The target is a DUF6841 domain-containing protein from Actinomycetes, possibly a single domain of it.

Target sequence: MAVDSASVSRWFDDYVEVFAAAVRGERPVSELLDCYAVPLTLTTDEGAVSLSTRDQLAAVIGGQVDGLRAQRYHHTTLSTAEVTVLNGSSALYRGSFVRHDVDGAELGRVAVTYLLVDGPGSARIAVLASHGN

Starting design, a 78-residue minibinder: SSELDEELKKELEKKVDEILEIGFLPGQEGRELLRKEILRAIKEEPFEDALRFAKVVFSLIAPSNEEFKKKVKEILKR

Co-folded model of the target and the binder:
Amino acid sequence: MAVDSASVSRWFDDYVEVFAAAVRGERPVSELLDCYAVPLTLTTDEGAVSLSTRDQLAAVIGGQVDGLRAQRYHHTTLSTAEVTVLNGSSALYRGSFVRHDVDGAELGRVAVTYLLVDGPGSARIAVLASHGN
Amino acid sequence: SSELDEELKKELEKKVDEILEIGFLPGQEGRELLRKEILRAIKEEPFEDALRFAKVVFSLIAPSNEEFKKKVKEILKR
């Protein structure tokens, strides 16, 4: 993948759709897991950790999928997005998202900054930072 | 001491089980997989690192469920 703003934006549009389809059971969760690097670094107000194996990735990302299914999640809409290309192999993507349930009700809002890294085979998210706007 | 660290880890394991029993995660397989990986972190890491791992993981699996987040905070704080 060429690491430019248009390609990065398209990659994340596809990622949002893969995520929603995986939660709805329309795609295997393994396709969602393939969007992330191993190791994956997660940063939050609670701290920072690395998921160092695919088993850890599956447990945590799968847990989020299960949690959203329990809330009757249907899809995510993007409020804003900013892409900052860092170099030929990496970019920051800052998105503000709104999650919706099957009835169209808003489940919640989240801001996330991702580090997308182009590597062997495909680009993957290496860092996921959850934050406020 | 290593005795204090092991006592704190034993307490953390009980808290993790209490959180998983809240019923937020409907699938038993998903709960068991998550439990396994958190318990692995507890076994393999110093107490403070294992606690951080649990806090981060539980904050991510229910990002839009404020009731669950509140319960997790209360349980882990005790």

The site combines a target helix, running through Q56, A59, V60, G63, D66 and G67 to Q71, with strands bearing L42, T44, V49 and L51 and a loop bearing E46. Target R99 and L107 lie on further strands. All structures and binding effects here are computed, not measured.

## Trial 1

Predicted affinity after K55->N and S59->Y stands below that of the running best, the starting design. Both mutations are in binder helix 3. N55 hydrogen-bonds to target E46, where lysine only packed, and Y59 lies against target T44 and E46, which serine hardly reached. Binder R52 loses target V49, though other contacts appear. This trial cannot assign the loss to either mutation.

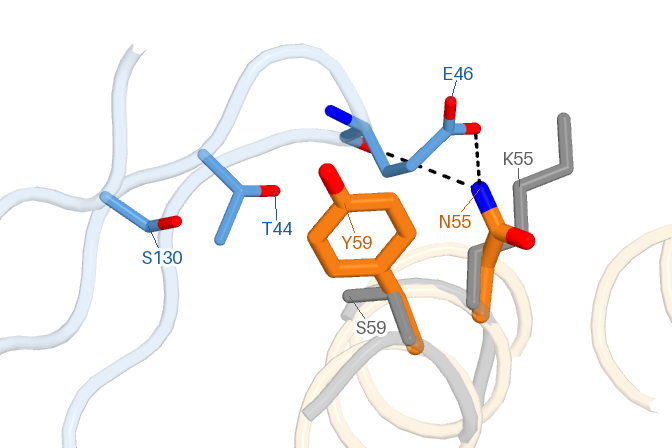
S59->Y and K55->N near target T44, E46 and S130, with old side chains gray, new ones orange and target residues blue. Each close-up shows one of several predicted models, with close polar atoms joined by dashes; the text goes by what most predictions agree on, which may be fewer bonds.

## Trial 2

P26->D with V56->N leaves the design a weaker predicted binder. Loop residue P26 rests on target A70, which aspartate only grazes. In helix 3, V56 packs against target E46, G47 and V49; asparagine keeps V49 and hydrogen-bonds to T44 and the G47 backbone. Those bonds may not repay the cost of burying an amide, but losing proline could also matter.

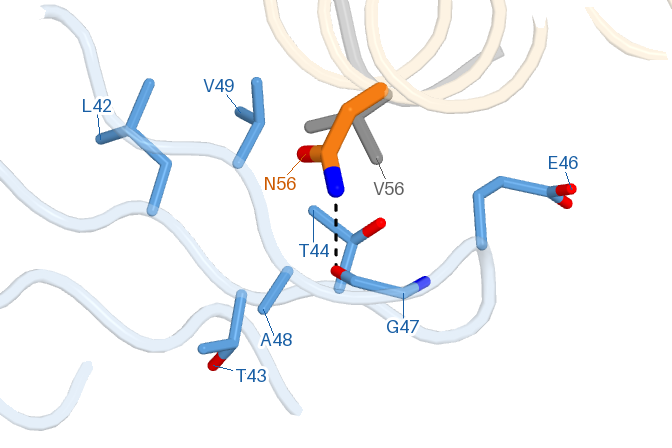
V56->N among target L42, T44, E46, G47 and V49.

## Trial 3

The variant with K55->T and V56->R is predicted to bind the target far worse. The original residues cover target E46, G47 and V49, whereas the variant cannot be placed reliably on the target. A long, charged arginine plausibly fails to fit valine's space, although its effect is not separated from threonine's.

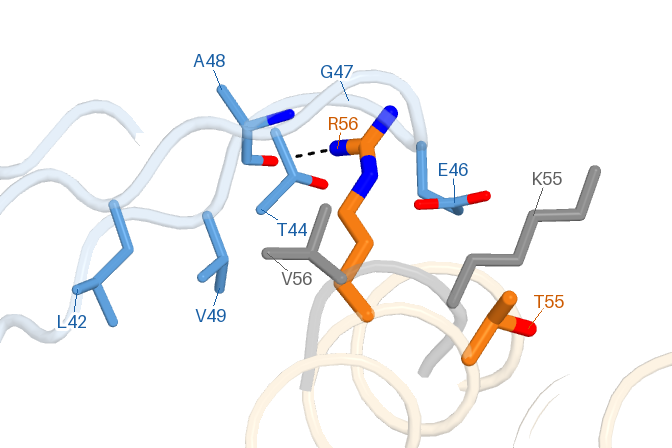
V56->R and K55->T with target L42, T44, E46, G47 and V49.

## Trial 4

If the binder takes on R31->K, its engagement with the target is predicted to be roughly preserved. Neither residue makes a lasting target contact from this helix 2 position, and the positive charge is conserved. Binder L25 slips off target D66 at no evident cost. The mutation is not kept.

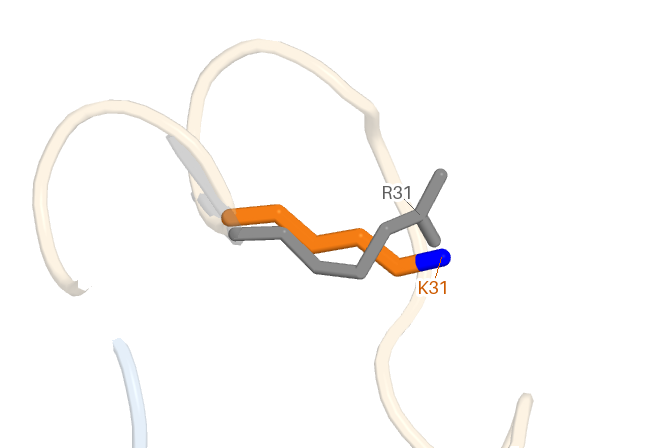
R31->K, with no target residue near enough to draw.

## Trial 5

Given V57->D, the variant is expected to fall far short of the running best in binding the target. V57, in helix 3, meets target V60 in a nonpolar contact. With aspartate, no dependable binding arrangement emerges, probably because a carboxylate must shed water there without gaining a polar partner.

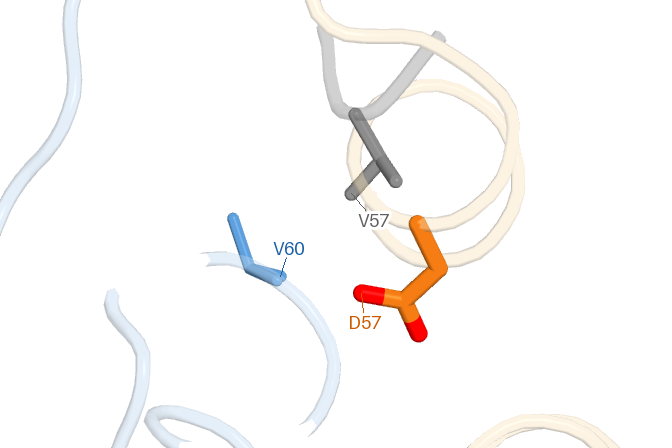
V57->D beside target V60.

## Trial 6

Change: P26->R and V56->N. Predicted effect on the binder's hold on the target: looser. Arginine gives up proline's contact with target A70, and N56 again bonds to target T44 and G47. Binder K55 gains a salt bridge to target E46, while binder L60 loses target T44. V56->N is shared with trial 2, but both trials also remove P26, so the cause stays open.

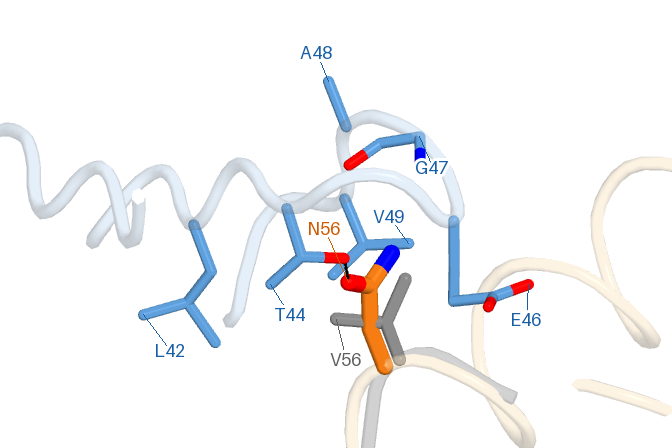
V56->N with target L42, T44, E46, G47 and V49.

## Trial 7

Modelled affinity after L25->G stands above that of the running best. The loop leucine lay against target D66. Glycine makes no stable contact itself, but binder F24 and Q28 now reach D66, and the backbone of binder G30 hydrogen-bonds to it. A small, flexible residue seems to let the loop settle differently. Binder E37 also moves clear of the like-charged target D55. L25->G is carried forward.

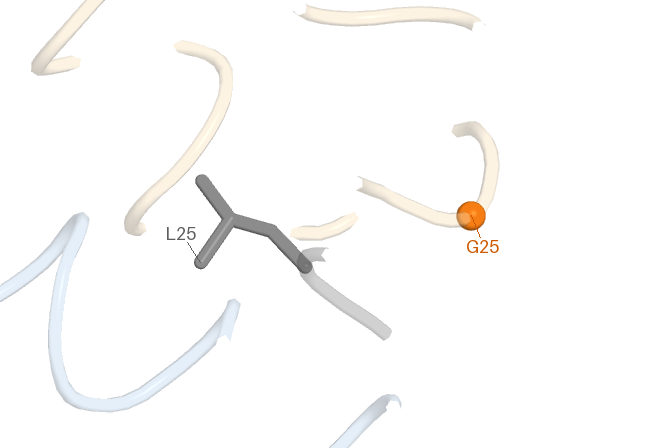
L25->G, with the old binder laid onto the new pose and no target residue close enough to draw.

## Trial 8

R31->K, now on the G25 background, leaves the design a stronger predicted binder. Either residue bonds to target D66 through its backbone. The gains lie elsewhere: binder Q28 hydrogen-bonds to the D66 backbone, and binder N65 to target Q71. How lysine brings this about is unclear, but the contrast with trial 4 suggests that its effect depends on the neighbouring loop. R31->K joins the running best.

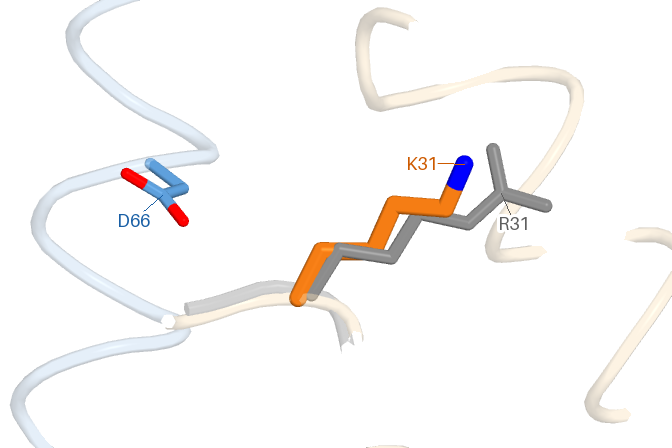
R31->K beside target D66.

## Trial 9

The E37->D variant is computed to bind the target far worse. From helix 2, E37 hydrogen-bonds to target Q56 and lies against Q56 and A59. Aspartate retains only A59, and binder L34 and Q28 also lose contacts along the target helix. Since the charge is unchanged, shorter reach is the likely problem.

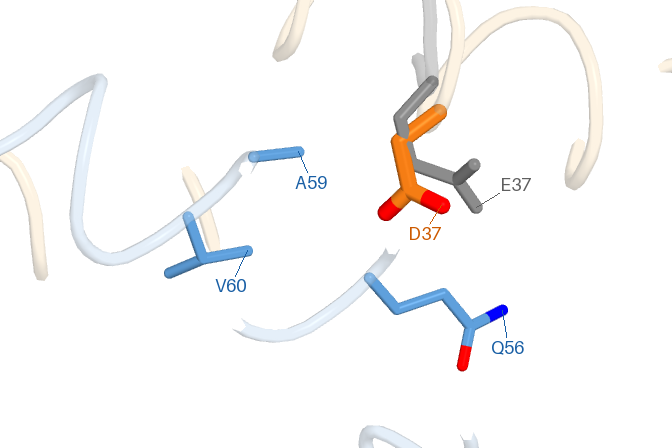
E37->D near target Q56, A59 and V60.

## Trial 10

If the binder takes on S59->Y alone, its engagement with the target is expected to be impaired. Serine now touches target T44; tyrosine adds target E46, but the bond from binder N65 to target Q71 disappears. The ring may be too bulky for helix 3 to seat well, which would also fit trial 1.

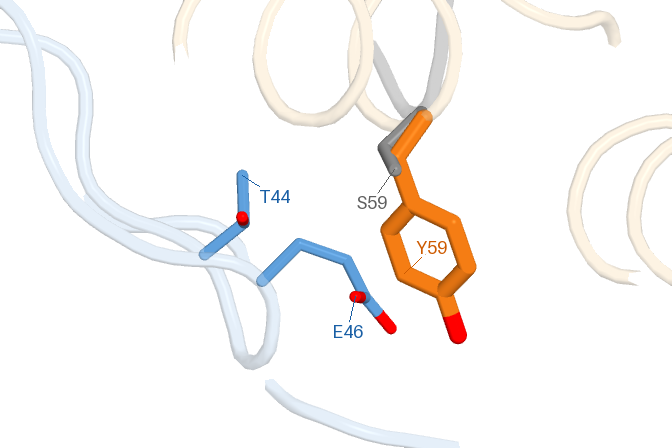
S59->Y beside target T44 and E46.

## Trial 11

Given Q28->N, the variant is expected to fall short of the running best in binding. The loop glutamine packs against target D66 and bonds to its backbone. Asparagine, one methylene shorter, apparently cannot span the gap. Binder K31 also loses its bond to D66, and binder L34 leaves target A59 and G63.

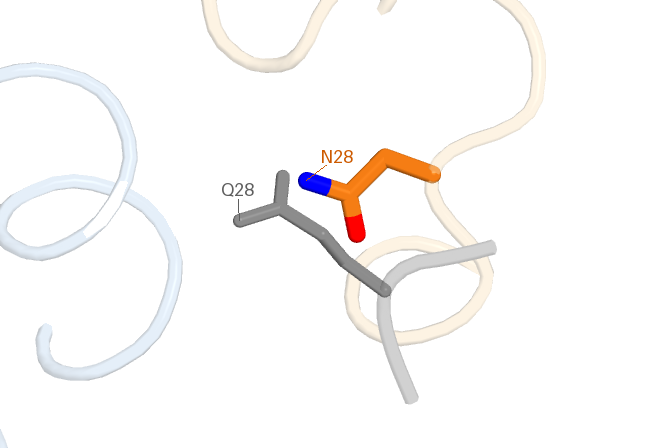
Q28->N, with the old binder overlaid on the new pose and no target residue within drawing distance.

## Trial 12

Change: F24->M. Computed effect on the binder's hold on the target: much looser. Loop residue F24 covers target G63, D66 and G67, where the glycines leave a flat surface that probably suits a ring. Methionine misses G67, and the hydrogen bonds from binder Q28 to target D66 and binder E37 to target Q56 are lost too.

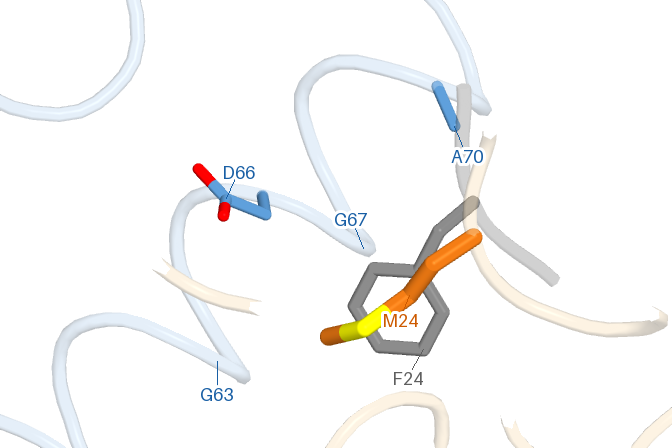
F24->M with target G63, D66, G67 and A70.

## Trial 13

Predicted affinity after E37->F stands far below that of the running best. Phenylalanine keeps target Q56 and A59 and adds L51 and V60, but cannot hydrogen-bond to Q56. Wider packing does not compensate. Together with trial 9, this suggests a preference for a long, slender, polar side chain.

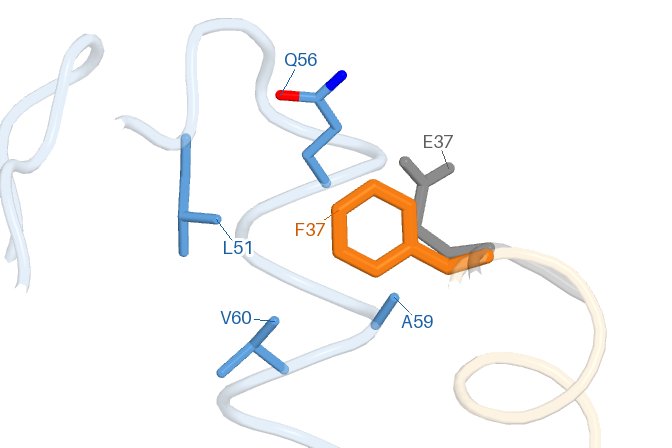
E37->F among target L51, Q56, A59 and V60.

## Trial 14

K31->F with L34->M leaves the design a weaker predicted binder. In helix 2, F31 trades the backbone bond to target D66 for packing on G63, D66 and G67. Binder F24 loses much of that same patch, so the rings may compete. M34 keeps target G63 but drops leucine's contacts with A59 and V60. Either mutation could be responsible.

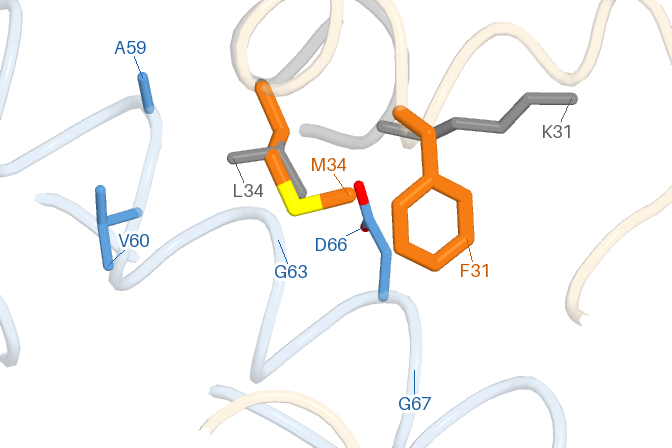
L34->M and K31->F along target A59, V60, G63, D66 and G67.

## Trial 15

The L60->T variant is predicted to bind the target about as well. This helix 3 position keeps target L42 but loses T44 and a backbone hydrogen bond to Q64. A new salt bridge from binder K55 to target E46, and packing of binder V56 on target L42, may offset that. The running best retains leucine.

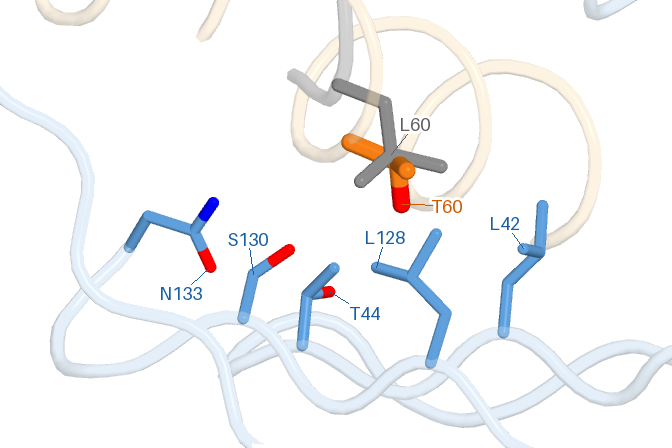
L60->T near target L42, T44, L128, S130 and N133.

## Trial 16

If the binder takes on A41->R and P63->S, its engagement with the target is predicted to be enhanced. A41, in helix 2, has no lasting contact, whereas arginine reaches out to hydrogen-bond with the target S50 backbone and Q56. Binder E37 gives up its own bond to Q56. In the loop after helix 3, S63 only brushes target V110, where proline packed, but neighbouring S64 gains target R99 and a backbone-to-backbone bond with target G108. Both mutations are carried forward, with the credit undivided.

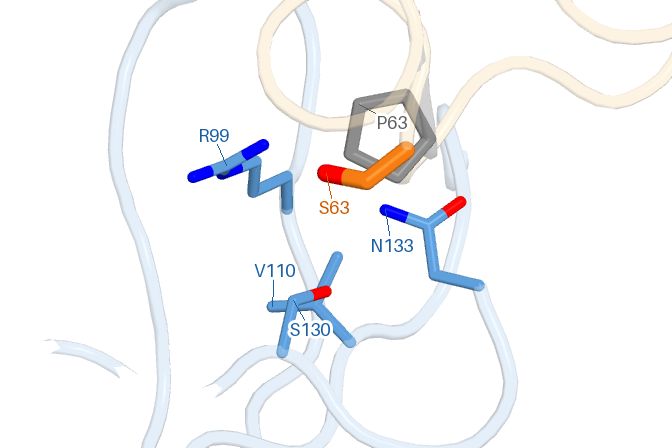
P63->S near target R99, V110, S130 and N133.

## Trial 17

Given R40->H, the variant is expected to roughly equal the running best in binding the target. R40, in helix 2, only skims target Q56, and histidine makes no persistent contact, so little seems to be at stake. The mutation is not kept.

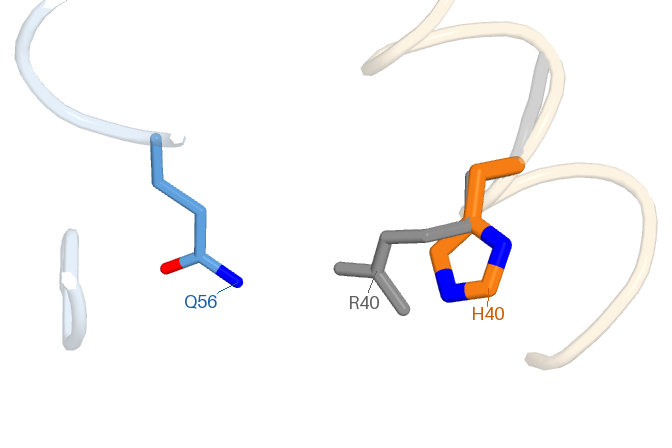
R40->H near target Q56.

## Final design

The overall best comes from trial 16 and carries L25->G, R31->K, A41->R and P63->S. It is predicted to bind far better than the start, with a confidently modelled interface.

Final sequence: SSELDEELKKELEKKVDEILEIGFGPGQEGKELLRKEILRRIKEEPFEDALRFAKVVFSLIASSNEEFKKKVKEILKR

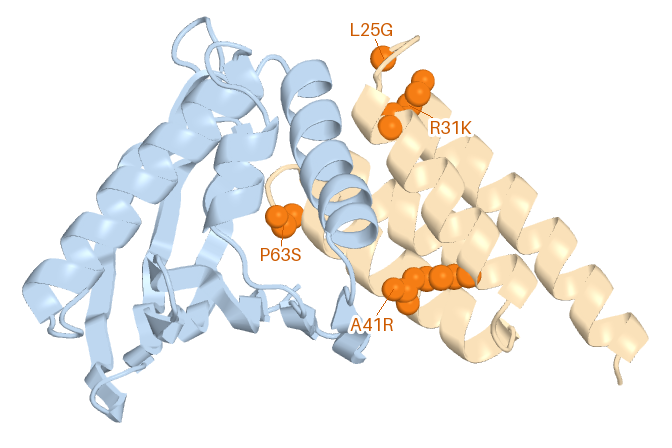
The final complex, with the target pale blue, the binder pale orange and side chains that differ from the start as orange spheres.

## What the target wants

Along the target helix, the predictions favor an aromatic ring at binder position 24 over target G63 and G67. They favor glycine at 25, glutamine at 28 and, in that setting, lysine at 31, with Q28 and the binder backbone bonding to target D66. Binder L33, L34 and V57 supply nonpolar packing around target A59 and V60. Near target Q56, long polar side chains are favored: E37, and possibly R41, which was tested only together with S63.

On the target strands, the favored design keeps nonpolar F53 and V56 against target V49, a small residue at 59, and S64 paired with the target G108 backbone. Binder position 60 tolerates threonine, and 40 tolerates histidine.

The predictions argue against aspartate at binder position 57, shorter side chains at 28 or 37, rings at 37 or 59, and methionine at 24. Polar or charged residues at 56, and F31 with M34, are also disfavored, though only on the evidence of paired mutations.